Tuning a minibinder against an archaeal OB-fold protein

A single tryptophan sits among the strands of this binding site, surrounded by other greasy side chains and by backbone open to hydrogen bonding. It belongs to the target, an archaeal Zn-ribbon domain-containing OB-fold protein, and the binder was a helical miniprotein of 74 residues.

Target sequence: MPEEPILEDRRILDLRYRMPILQIREFFTGLEEGKVRGTKCRDCGKTYFPPQSECSSCMTKNMDWIDFSGNAVLETFTTVEVAPTSFAGEGKYVVAVGKLEEGINVLSWLNLGDTSDIKIGMKLKLKSVRKKEGYYSYEFFPE

Starting binder: GFSEEDEKAIEEFVKILEEMGYSPEDIKKQVEEIKKNAKSRKMLILLMGAILLAQAGLIPQFQAQLIFSDLLQQ

Every structure and binding change here was computed by a predictive model, and none was measured. Each step was compared with the working design, the best one up to that point.

The first step was A50K+Q65H. Binder Ala50, in helix 3, grazed target Val95, while Gln65, in helix 4, lay against target Phe49 and Pro50 and hydrogen-bonded to the backbone of Asn105 and Leu107. For predicted binding, the pair was strongly detrimental, and it was dropped. Lys50 pressed on Val95, His65 lost the Asn105 bond, and the binder shifted. A charge beside greasy Val95 may have been costly, though neither substitution was tested alone.

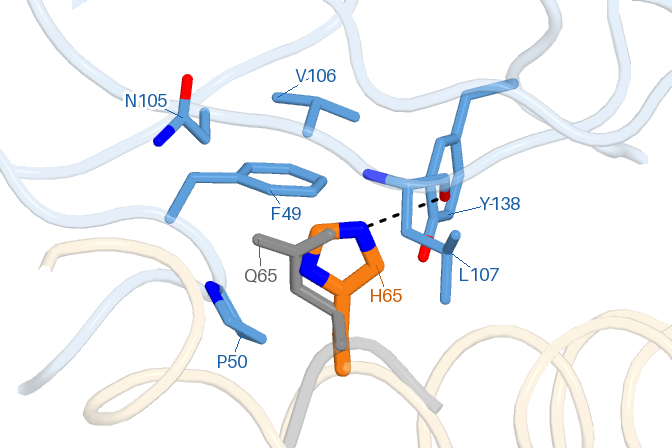
Q65H near target Phe49, Pro50, Asn105 and Leu107, with the old side chain gray, the new one orange and target residues blue, as in all the close-ups. These views use one predicted model apiece and draw its polar contacts as dashes; only those that persist from model to model count as bonds in the text.

Next came Y22I+I59W+Q65E, changing Gln65 and two loop residues: Tyr22, which touched target Val82 and bonded to the Ala83 backbone, and Ile59, which rested on target Trp109. The short version: likely no change, so the working design stood. Ile22 lost contact and Glu65 kept only its packing, while Trp59 spread across target Leu107, Ser108 and Trp109. The larger ring may have offset the losses.

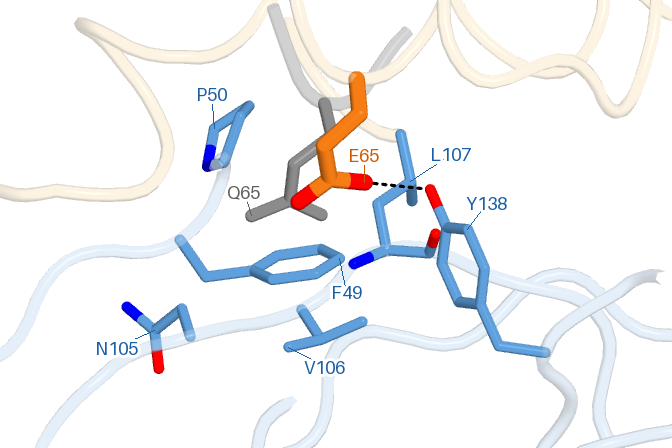
Q65E with target Phe49, Pro50, Asn105 and Leu107.

L47W+Q65V paired another Gln65 substitution with one at Leu47, which lay in helix 3 against the target's Thr76, Phe77 and Thr78. It produced much weaker predicted binding and was discarded. Trp47 reached additional target residues, including Val95 and Leu107, but Val65 held only Pro50, and binder Gln30 lost its bond to target Thr78. The bulky ring may have pushed the binder out of position.

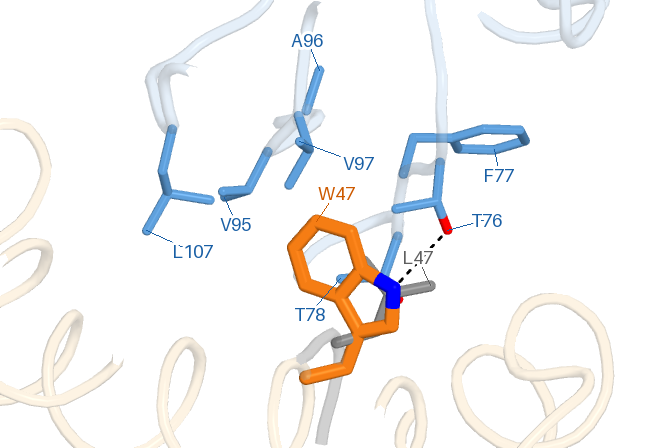
L47W with target Thr76 to Thr78, Val95 to Val97 and Leu107.

Q30A+A54E replaced Gln30 in helix 2, which hydrogen-bonded to target Thr78 and the backbone of Thr79, Glu81 and Val82, and Ala54 in helix 3, which touched target Phe87. This likely made a far looser binder, and it was not kept. Ala30 made no lasting contact, and Glu54 moved onto Val82 as the binder shifted. Removing the bonding amide and putting a charge into a greasy patch could both have hurt.

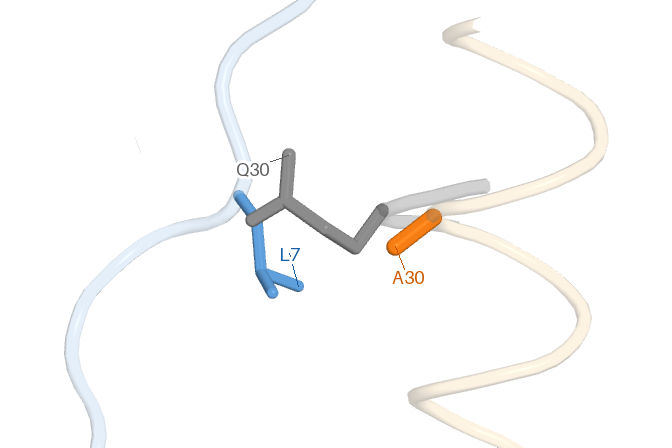
Q30A near target Leu7, with the old binder laid onto the new pose.

D26Q+L47P changed Asp26, which brushed target Glu81 and Val82 from helix 2, along with the strand-facing Leu47. With these substitutions, the binder was expected to bind worse, so they were dropped. Neither new residue held the target steadily, and the binder moved. Proline tends to disrupt the middle of a helix, making it the likelier culprit.

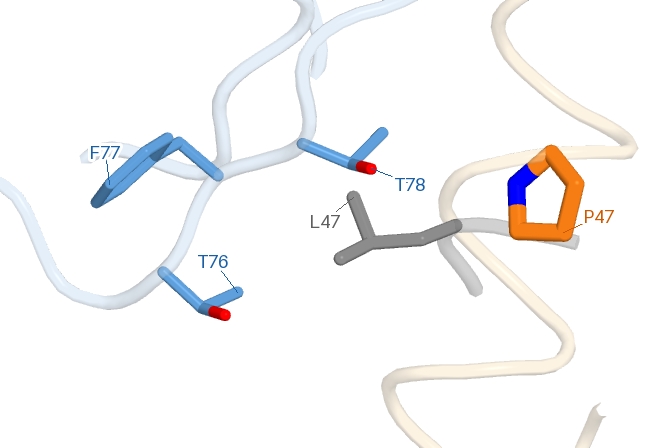
L47P with target Thr76, Phe77 and Thr78.

E33Q+Q65K altered Glu33, in helix 2 against target Glu81, and Gln65 on its Phe49 and Pro50 patch. Predicted affinity fell sharply, and the working design stayed. Gln33 gained a bond to target Thr79, but Lys65 left its patch for Ser108, Ser137 and Tyr138, and binder Lys29 lost its salt bridge to Glu81. The new bonds apparently could not pay for the rearrangement.

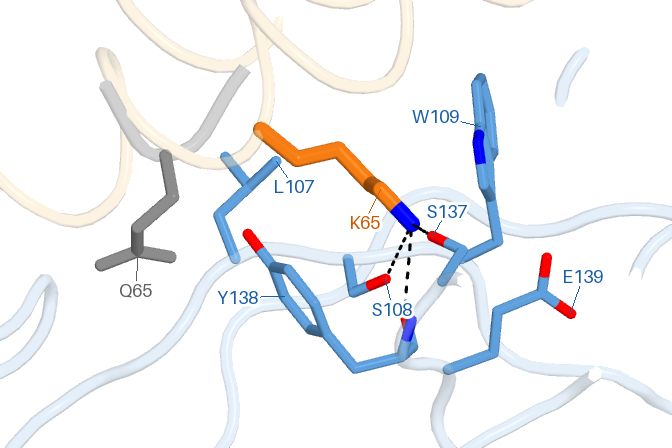
Q65K near target Ser108, Ser137 and Tyr138, with the old binder laid onto the new pose.

Q30K+G57P replaced the hydrogen-bonding Gln30 and Gly57, a loop residue skimming target Leu15 and Tyr17. As far as modelled binding went, it was neutral and was not adopted. The binder docked differently, with Lys30 out of contact and Pro57 on target Phe87 and Tyr135. The tie therefore said little about Gln30's worth in the original arrangement.

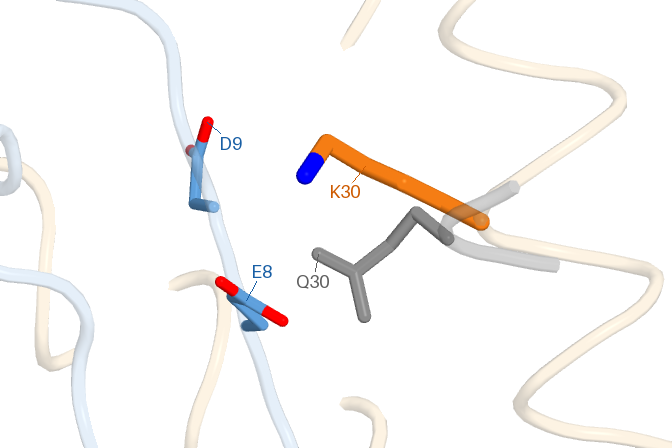
Q30K near target Glu8 and Asp9, with the old binder laid onto the new pose.

N37S+Q65V+F68M changed Gln65, its helix 4 neighbor Phe68, which grazed target Leu107, and Asn37, which bonded to target Thr76 and Phe77 from helix 2. In short, binding was likely much worse, and the set was rejected. The model could not place this binder reliably, leaving no contacts to explain the result.

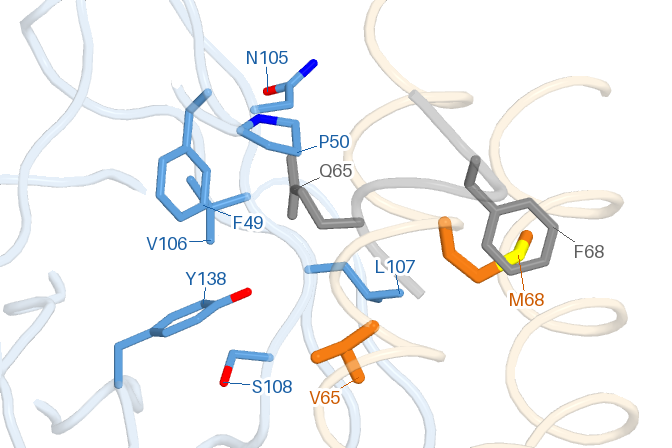
Q65V and F68M near target Phe49, Pro50 and Leu107, with the variant laid onto the earlier design's pose.

A50Q changed only the small alanine beside target Val95. It produced far weaker predicted binding and was dropped. Gln50 met Val95 and Leu107, but binder Ile51 came off target Thr78 and Val80, as it had in the Lys50 variant. This spot seemed to have little room for a long polar side chain.

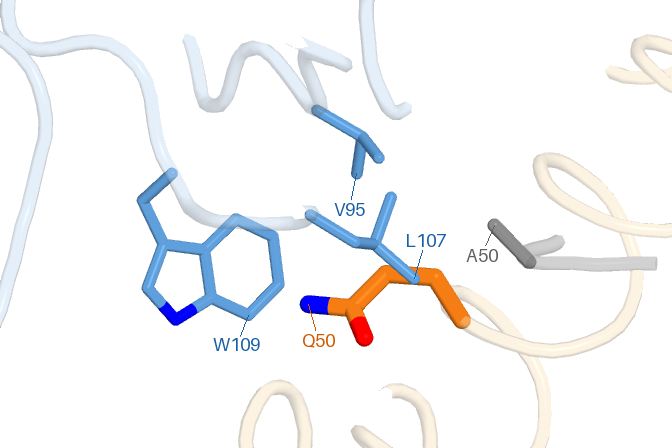
A50Q with target Val95, Leu107 and Trp109.

L17F+G57D+Q65S replaced Leu17, in helix 1 against target Val82, along with the lightly touching Gly57 and the backbone-bonding Gln65. The result was likely a much looser binder, also set aside. No trustworthy docking emerged, so the cause remained unclear.

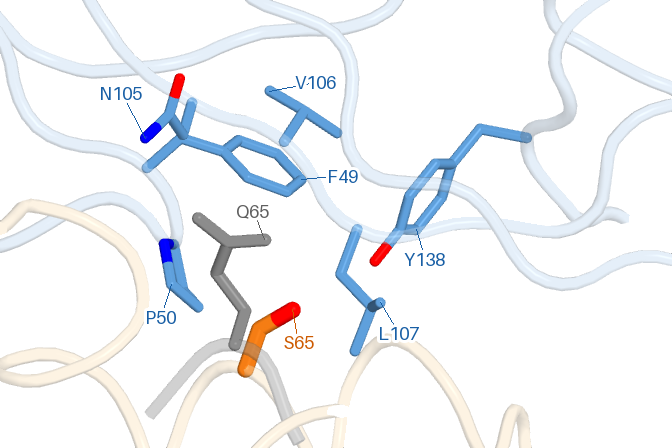
Q65S with target Phe49, Pro50, Asn105 and Leu107.

L47M+Q55P changed two helix 3 residues, Leu47 on its strand and Gln55, which bonded to the backbone of target Val82. The binder was predicted to bind far worse, and neither was kept. Met47 touched only Thr78, while Pro55 traded the bond for contact with target Phe87. Thinner packing and a strained helix may both have contributed.

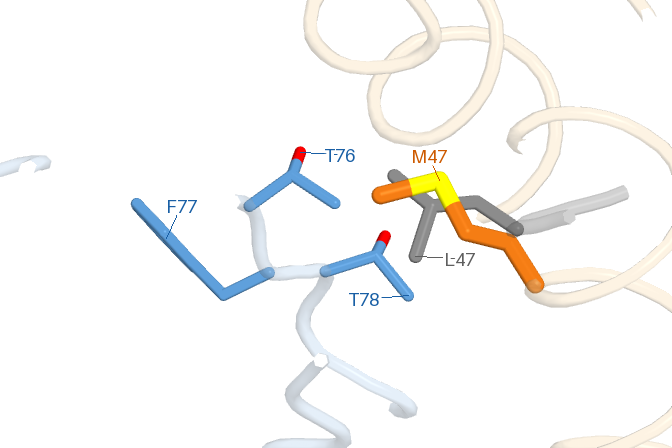
L47M with target Thr76, Phe77 and Thr78.

M43H replaced a helix 3 methionine lying against target Glu75 and Thr76. Predicted affinity rose, and this became the working design. His43 touched only Thr76, and binder Ile59 slipped off target Trp109. A compact polar ring may suit this polar spot, but the contacts did not explain the gain.

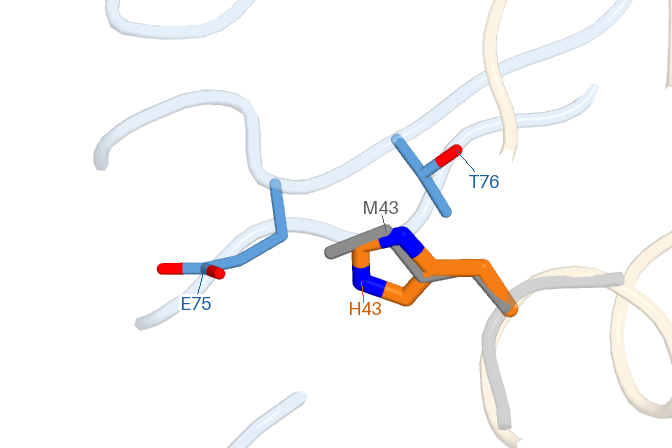
M43H with target Glu75 and Thr76.

L47K then changed just the leucine covering target Thr76 to Thr78. For predicted binding it was detrimental, and the leucine stayed. The binder took another orientation, with Lys47 merely brushing target Thr79 and Val80. Like the earlier replacements, lysine probably could not reproduce leucine's compact, nonpolar fit.

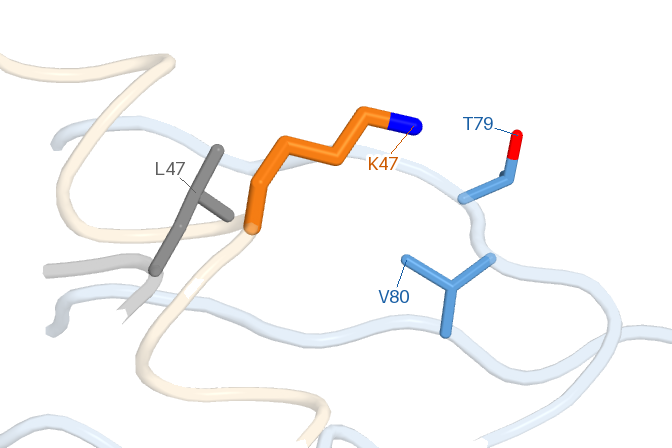
L47K near target Thr79 and Val80, with the old binder laid onto the new pose.

A54I+Q63F replaced Ala54, on target Phe87, and Gln63 in helix 4, which by then had no stable contact. The short version: likely better binding, and both were carried forward. Ile54 nestled among target Val80, Pro84, Phe87 and Trp109, while Phe63 stayed clear. Filling that greasy hollow was the plausible reason, though the substitutions were never separated.

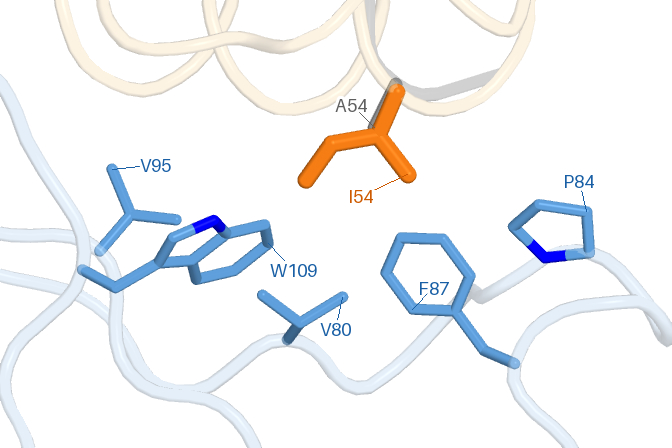
A54I with target Val80, Pro84, Phe87, Val95 and Trp109.

D26P+I59F+Q61P changed Asp26, still brushing target Glu81 and Val82, the now disengaged Ile59, and Gln61 in helix 4, which bonded to target Ser108, Ser137 and Tyr138. It produced tighter predicted binding, and all three joined the working design. Phe59 covered target Val95, Leu107 and Trp109. Pro61 gave up the side-chain bonds but touched Ser108 and bonded to Tyr138 through its backbone, while Pro26 stayed peripheral. Aromatic packing may have helped, as may prolines near the starts of helices, where they fit comfortably.

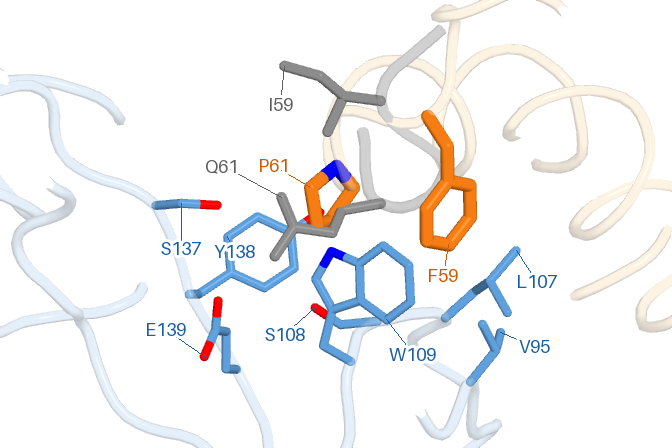
Q61P and I59F with target Val95, Leu107, Ser108, Trp109, Ser137 and Tyr138.

Y22R+Q30W+L47Y replaced Tyr22 on target Val82 and Ala83, Gln30 along Thr78 to Val82, and Leu47 on Thr76 to Thr78. This likely made a far looser binder, and it was rejected. Arg22 and Trp30 lost contact, Tyr47 kept only Thr78, and the binder shifted. Disturbing so much of one edge at once probably unseated it.

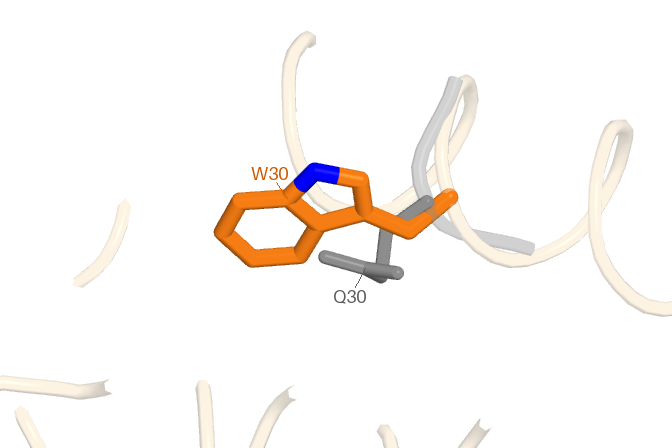
Q30W with the old binder laid onto the new pose and no target residue close enough to draw.

The best design overall carried D26P+M43H+A54I+I59F+Q61P+Q63F. It was predicted to bind far better than the start, with a confidently modelled interface.

Final binder: GFSEEDEKAIEEFVKILEEMGYSPEPIKKQVEEIKKNAKSRKHLILLMGAILLIQAGLFPPFFAQLIFSDLLQQ

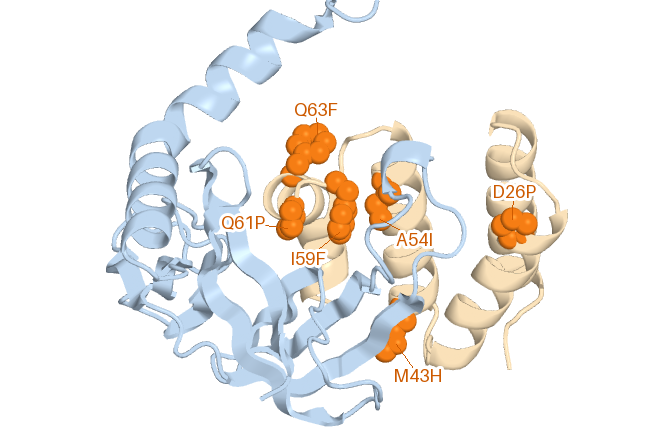
The final complex, with the target pale blue, the binder pale orange and the side chains that differ from the start as orange spheres.

Along the target's Thr76 to Val82 stretch, the predictions favored a close fit with hydrogen bonds to the backbone. Binder Gln30, Asn37 and Gln55 supplied amides, Leu47 and Ile51 supplied aliphatic packing, and Lys29 paired with target Glu81. Histidine was preferred to methionine at binder position 43.

Around target Phe87, Val95, Leu107 and Trp109, the favored design kept a small Ala50 and added a branched hydrophobe at 54 and an aromatic ring at 59. In helix 4, Pro61 and Phe62 met target Tyr138, Leu72 covered Val97 and Leu107, and Gln65 lay on Phe49 and Pro50. Only glutamate replaced that glutamine without a predicted loss, and it came with other substitutions.

The predictions argued against long polar side chains at binder position 50, any of the tested replacements for Leu47, and probably prolines within helix 3. Extra contacts tended to be a poor bargain when they moved the rest of the binder.